# Side-chain swaps in a minibinder against a DUF6883 domain-containing protein

The target is a bacterial DUF6883 domain-containing protein.

Target sequence: MKLPNAGAVYIDLEKLRDYSLNPTHSRGKHKAHLFAAILGLTTSDVEVLRVFILRSLQQYDAVLGMADEYGQRYIVDFPLTRNQNTAIVRTAWIIRPDETFPRLVSCYILR

Starting binder sequence: DEELIERIRRRFRRLFHRFRREGLSFEEIGQILLRELHRVRRAVRAAGRSSPSVEDFFDEMAMVLEQAGEDPHHAEDFFAD

Here is the predicted structure of the unmutated complex.
Amino acid sequence: MKLPNAGAVYIDLEKLRDYSLNPTHSRGKHKAHLFAAILGLTTSDVEVLRVFILRSLQQYDAVLGMADEYGQRYIVDFPLTRNQNTAIVRTAWIIRPDETFPRLVSCYILR
Amino acid sequence: DEELIERIRRRFRRLFHRFRREGLSFEEIGQILLRELHRVRRAVRAAGRSSPSVEDFFDEMAMVLEQAGEDPHHAEDFFAD
Repeated sequence: MKLPNAGAVYIDLEKLRDYSLNPTHSRGKHKAHLFAAILGLTTSDVEVLRVFILRSLQQYDAVLGMADEYGQRYIVDFPLTRNQNTAIVRTAWIIRPDETFPRLVSCYILR
Repeated sequence: DEELIERIRRRFRRLFHRFRREGLSFEEIGQILLRELHRVRRAVRAAGRSSPSVEDFFDEMAMVLEQAGEDPHHAEDFFAD
């Protein structure tokens, strides 16, 4: 099964750039270091990463996660080859009870 | 908002490592801390201290804790520092 409403997802680009790809962010630096070291993706590549994520939602199935008072969760994993390496990128999503669209919660490389 | 987020993260980091030393599995720790996270999340909202960045942090930590048994490396990284 594909991510529900995959054509209308919300991706906070500032968070993707300043947290997931930012090696100086106190909480996100582990994510950023792996993106840079393995795939050569840095903060200047945020739009490219967004395109890869959006494309993956049409190609790969979502895994249903837990639901609670904060929403229904999903995981979509996809392989990404760049910088002569291939890594599995995990994207985590939530559909909040008062929203109809998936919201990107986190994006990181599986080890 | 960042001060609140870091205070919460440090509290859960201490609990995570304590439970690991006590021999609990990642799955057990994830379930225990997810319940505690929900209590903290409700308290933060009741105190009027919630915000978009705080809610984003709560969503992320909840996913980390839910997945802790299946993805222990990510849980360890989240609580490493």

Nothing here is measured experimentally; all structures and binding outcomes are computational predictions.

## Glutamate 60 to leucine

Swapping glutamate 60 to leucine in the binder's third helix gives a mutant that ranks far lower than the starting design, which remains the reference. Glu60 forms a salt bridge with target Lys31, hydrogen-bonds to target Tyr19, and rests against that tyrosine and target Ser106. Leucine can supply neither polar interaction, a likely reason for the drop, although the mutant cannot be placed reliably on the target.

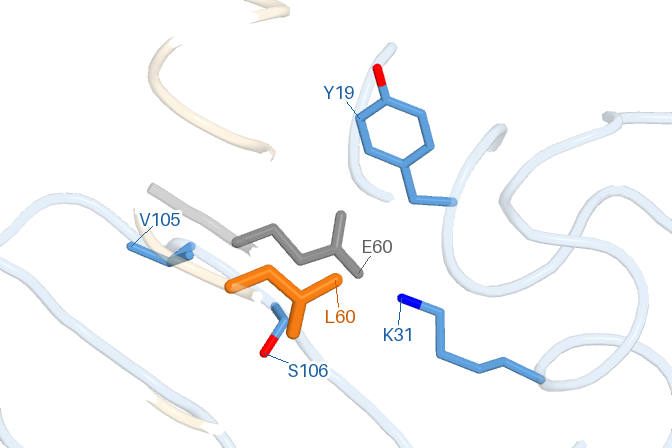
Binder glutamate 60 to leucine, with the old side chain in gray, the new one in orange, and target Tyr19, Lys31, Val105 and Ser106 in blue. Only one of the repeated predictions is pictured each time, with dashes for its possible hydrogen bonds; a bond that most other predictions lack is treated as absent in the text.

## Histidine 74 to asparagine

Changing histidine 74 to asparagine, in helix 4, puts the binder ahead in the prediction. His74 lies against target Tyr108; Asn74 keeps that contact and adds a hydrogen bond to the same residue. The compact amide seems better placed than the histidine ring to pair with this tyrosine. This mutant becomes the reference.

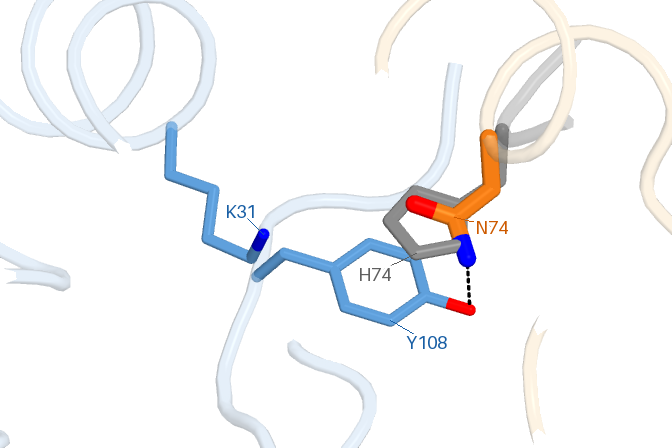
Binder histidine 74 to asparagine, beside target Lys31 and Tyr108.

## Glutamate 6 to aspartate

The helix 1 swap of glutamate 6 to aspartate ranks about level with the reference and is not kept. Both acids form a salt bridge with target Arg27, whose long, flexible side chain can presumably accommodate a shorter partner.

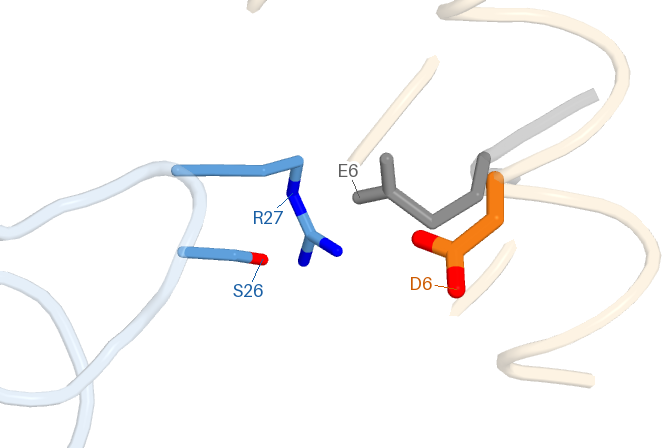
Binder glutamate 6 to aspartate, with target Ser26 and Arg27.

## Isoleucine 5 to serine

Turning isoleucine 5 to serine leaves the ranking essentially unchanged. In the reference, this helix 1 residue only grazes target Arg27, and serine makes no lasting contact, so there appears to be little to lose. The binder keeps Ile5.

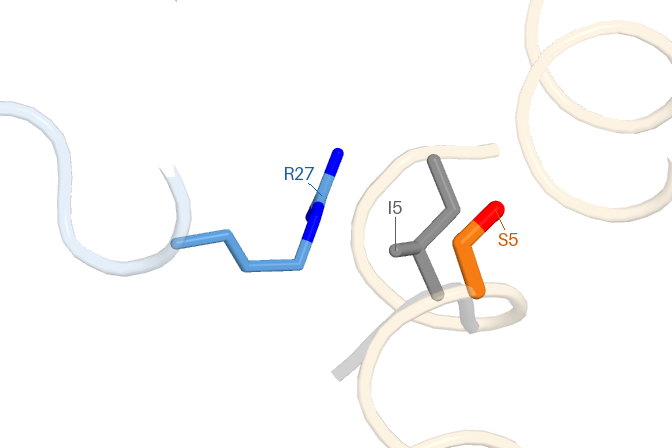
Binder isoleucine 5 to serine, near target Arg27.

## Aspartate 59 to glutamate, glutamate 66 to tyrosine, aspartate 71 to lysine

This mutant combines aspartate 59 to glutamate, glutamate 66 to tyrosine and aspartate 71 to lysine, and is far less likely to bind, by the model. In helix 3, Glu59 stays against target Ile94 and Val105, but the salt bridge moves from target Arg96 to Arg73. Binder Asp56 also loses its bridge to Arg96, while binder Met63 gains contact with Val105. The new Tyr66 preserves the glutamate's contacts with target Gly65 and Met66.

In the loop after helix 3, Lys71 gives up the aspartate's salt bridge to target Arg90 and hydrogen bond to target Tyr108. It leans on target Leu110 and brings a positive charge close to Arg90. Repulsion and lost pairings are plausible causes, though no swap is isolated, and none is kept.

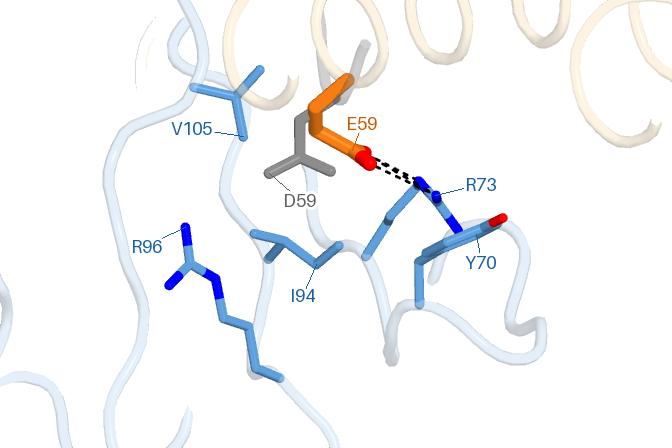
Binder aspartate 59 to glutamate, among target Arg73, Ile94, Arg96 and Val105.

## Arginine 41 to glutamate, aspartate 56 to tryptophan, asparagine 74 to valine

Together, arginine 41 to glutamate, aspartate 56 to tryptophan and asparagine 74 to valine make a much poorer predicted binder. In the reference, Arg41 of helix 2 lies against target Tyr70, Asp56 of helix 3 pairs with target Arg96, and Asn74 hydrogen-bonds to target Tyr108. Valine cannot make that side-chain bond and tryptophan may crowd the interface, but the modelled complex is too uncertain to show the new contacts. The reference stands.

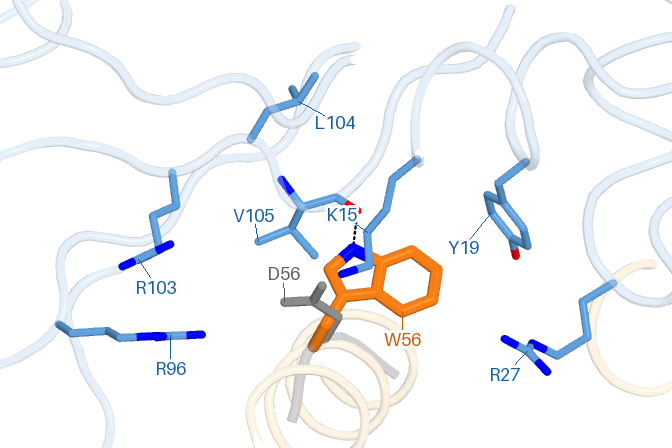
Binder aspartate 56 to tryptophan, with target residues including Lys15, Tyr19, Arg96 and Arg103.

## Glutamate 2 to tyrosine, glutamate 6 to glutamine, alanine 62 to valine

With glutamate 2 to tyrosine, glutamate 6 to glutamine and alanine 62 to valine, the mutant comes out behind in the prediction and is set aside. The helix 1 salt bridges to target Arg27 disappear: Tyr2 finds no stable partner and Gln6 merely brushes target Ser26.

In helix 3, Val62 presses more closely on target Arg73 than alanine does, while binder Met63 loses its contact there. Binder His38 also loses its hydrogen bond to target Asp68, and binder Arg45 meets target Tyr70. Either the missing acids or these shifts could account for the decline.

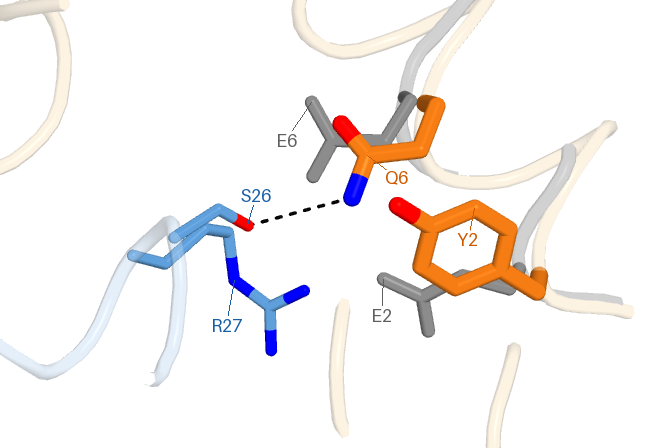
Binder glutamate 6 to glutamine and glutamate 2 to tyrosine, with target Ser26 and Arg27.

## Aspartate 59 to tyrosine, aspartate 71 to tryptophan

Pairing aspartate 59 to tyrosine with aspartate 71 to tryptophan ranks far lower, and neither swap is kept. The aspartates form salt bridges with target Arg96 and Arg90, respectively. Bulky, uncharged rings probably suit these sites poorly, though the prediction gives no dependable arrangement in which to check this.

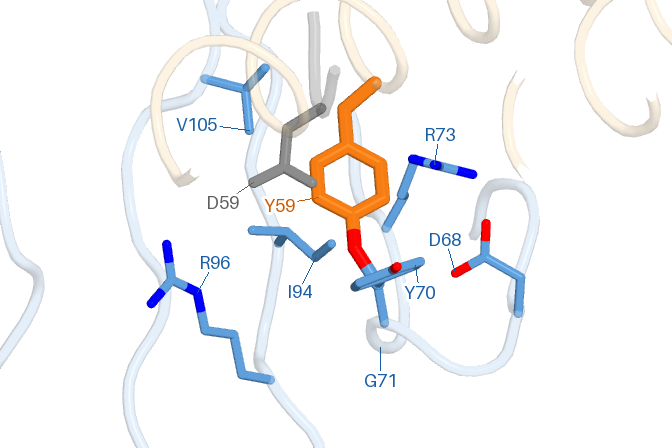
Binder aspartate 59 to tyrosine, with target residues including Arg73, Ile94, Arg96 and Val105.

## Glutamine 67 to leucine

Swapping glutamine 67 to leucine in helix 3 yields a better predicted binder. In the reference, Gln67 only skims target Arg90, whereas Leu67 settles against target Ile75 on a strand. The gain likely comes from trading an underused polar group for a hydrophobic contact. Leu67 joins Asn74 in the reference.

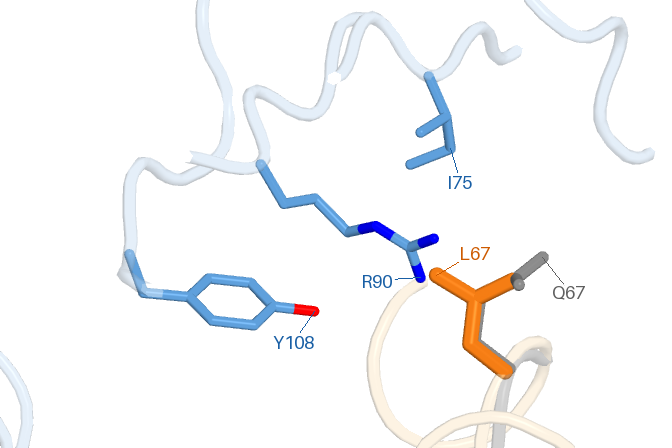
Binder glutamine 67 to leucine, beside target Ile75, Arg90 and Tyr108.

## Methionine 63 to glutamate

Changing methionine 63 to glutamate makes the mutant less likely to bind, by the model. From helix 3, Met63 reaches across target Arg73, Ile75 and Ala92. Glu63 keeps only Ala92 of these and adds a hydrogen bond to target Ser106. That bond apparently cannot repay the lost packing and the cost of placing a charge on a largely nonpolar patch. Met63 stays.

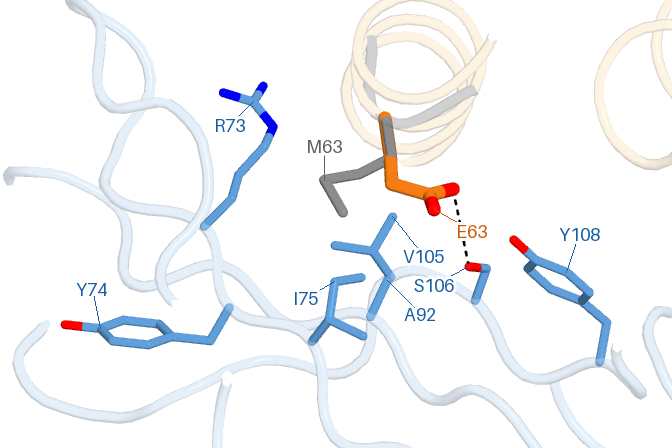
Binder methionine 63 to glutamate, among target Arg73, Ile75, Ala92 and Ser106.

## Serine 53 to lysine

The swap of serine 53 to lysine comes out roughly even in the prediction and is not carried forward. Neither side chain holds a contact with the target from this spot in helix 3. Binder Arg45 gains contact with target Tyr70, without evident benefit.

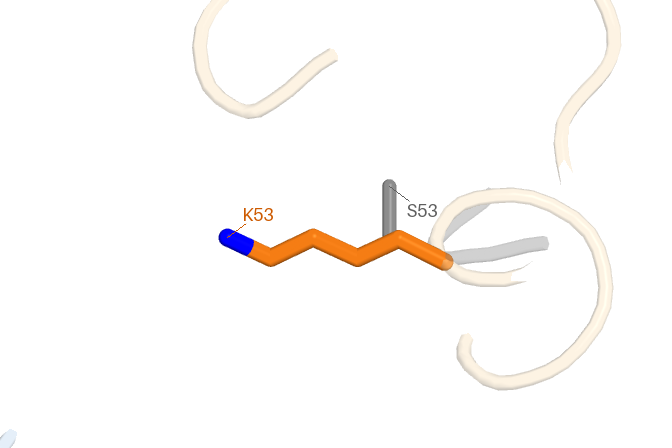
Binder serine 53 to lysine, with no target residue near enough to draw.

## Arginine 9 to glutamine, aspartate 71 to glutamine

A mutant carrying arginine 9 to glutamine and aspartate 71 to glutamine ranks lower, so the reference holds. In helix 1, Gln9 lies against target Arg27 as the arginine does, and binder Phe57 joins it there. Gln71 touches target Leu110 but lacks the aspartate's bonds to target Arg90 and Tyr108, and binder Asn74 loses its own hydrogen bond to Tyr108. Disruption of this polar network is the likelier explanation, although the swaps are not tested separately.

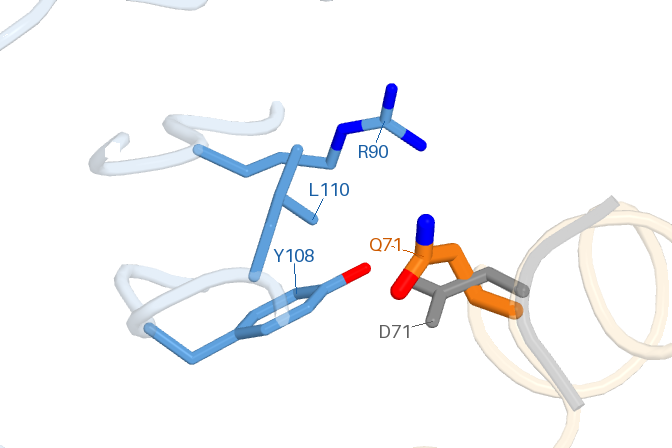
Binder aspartate 71 to glutamine, with target Arg90, Tyr108 and Leu110.

## Glutamate 66 to isoleucine, histidine 73 to glutamine

Combining glutamate 66 to isoleucine with histidine 73 to glutamine makes the design more likely to bind, by the model. Glu66 touches target Gly65 and Met66 and hydrogen-bonds to the latter's backbone; Ile66 instead nestles against target Met66 and Arg73. In helix 4, Gln73 drops the histidine's contact with target Arg111.

Binder Glu60 and Leu67 also slip away from target Ser106 and Ile75, respectively, so the contacts do not fully explain the gain. Isoleucine may simply suit the methionine and the arginine's hydrocarbon stem. Both swaps enter the reference.

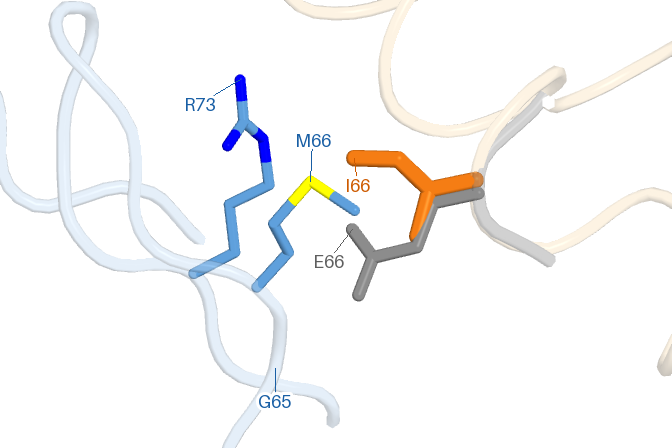
Binder glutamate 66 to isoleucine, beside target Gly65, Met66 and Arg73.

## Arginine 9 to tyrosine, arginine 49 to leucine, aspartate 56 to alanine

The mutant with arginine 9 to tyrosine, arginine 49 to leucine and aspartate 56 to alanine ranks higher and becomes the reference. Tyr9 keeps the contact with target Arg27 without bringing a positive charge to it. Binder position 49, in a loop, has no settled target contact before or after.

Ala56 only lightly touches target Lys15 and Arg96, surrendering the aspartate's salt bridge to Arg96 but removing a negative charge near target Asp12. Binder Glu60 gains a bridge to Lys15 and regains target Ser106. Among other shifts, binder Arg41 no longer sits close to target Arg73, and binder Glu70 loses a bridge to target Arg90. Reduced repulsion may contribute, but no single swap can take the credit.

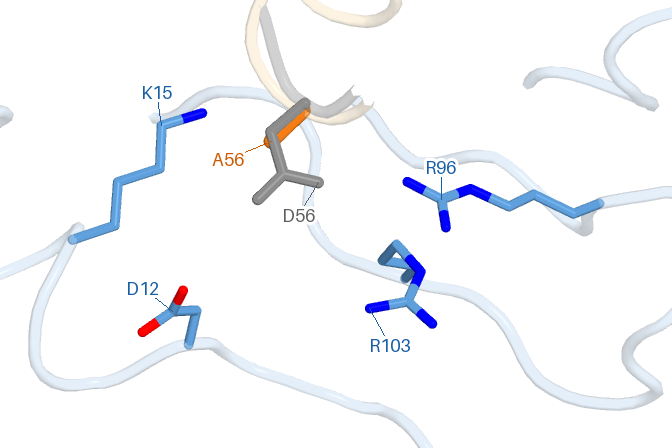
Binder aspartate 56 to alanine, with target Asp12, Lys15, Arg96 and Arg103.

## Methionine 63 to isoleucine

Swapping methionine 63 to isoleucine gives a comparable predicted binder, and Met63 is retained. Ile63 still meets target Arg73 and Ala92, and exchanges target Ile75 for Val105. The patch seems to accept a differently shaped side chain that remains hydrophobic.

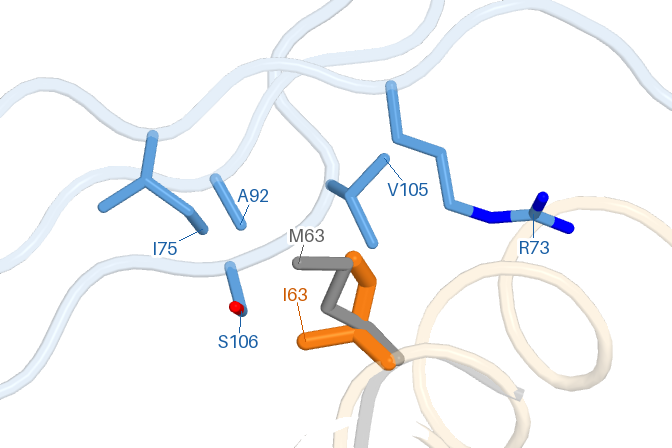
Binder methionine 63 to isoleucine, among target Arg73, Ile75, Ala92 and Val105.

## Arginine 41 to methionine, methionine 63 to glutamate

Arginine 41 to methionine together with methionine 63 to glutamate comes out behind in the prediction. Met41 preserves the contact with target Tyr70. Glu63 keeps target Ala92 and this time forms a salt bridge with target Arg73, but again loses target Ile75. Since Glu63 alone also ranks lower, it is the probable cause. The reference is unchanged.

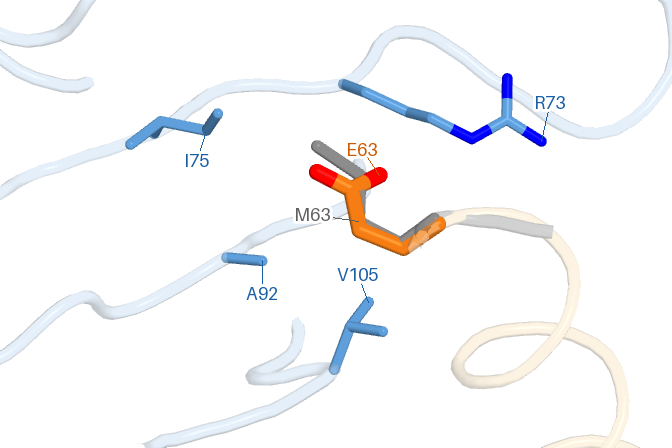
Binder methionine 63 to glutamate, with target Arg73, Ile75, Ala92 and Val105.

## The final design and what the target wants

The best design is the last reference, which ranks far higher than the start and has a confidently predicted interface. Its new residues are Tyr9, Leu49, Ala56, Ile66, Leu67, Gln73 and Asn74.

Final binder sequence: DEELIERIYRRFRRLFHRFRREGLSFEEIGQILLRELHRVRRAVRAAGLSSPSVEAFFDEMAMVLILAGEDPQNAEDFFAD

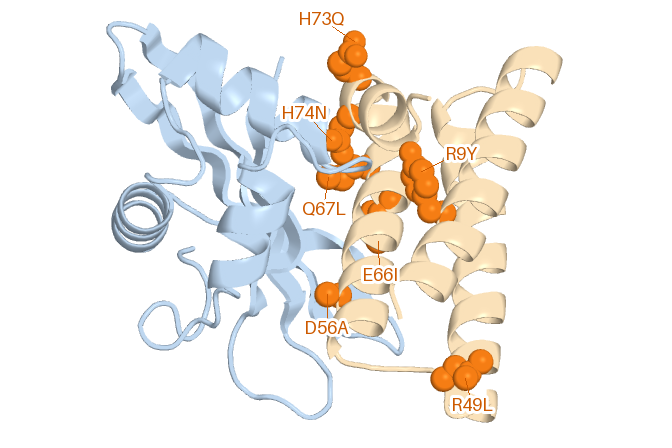
The whole final complex, with the target in pale blue, the binder in pale orange and side chains that differ from the start as orange spheres.

The predictions favor a hydrophobic strip on binder helix 3, facing target Met66, Arg73, Ile75 and Ala92: methionine or isoleucine at 63, leucine at 67 and, on evidence from a combined swap, isoleucine at 66.

Around it, they favor acids matched to the target's basic residues: binder Glu60 for Lys15 and Lys31, Asp59 for Arg96, Asp71 for Arg90, and acids at 2 and 6 for Arg27. Only at position 60 is loss of the acid tested alone. Binder Asn74 adds a favored hydrogen bond to target Tyr108, while binder positions 5 and 53 tolerate the swaps tried.

Not every salt bridge appears necessary, as binder Ala56 suggests. The predictions do, however, argue against glutamate at binder position 63, leucine at 60, and combinations that strip the acids from 2 and 6 or replace Asp59 or Asp71.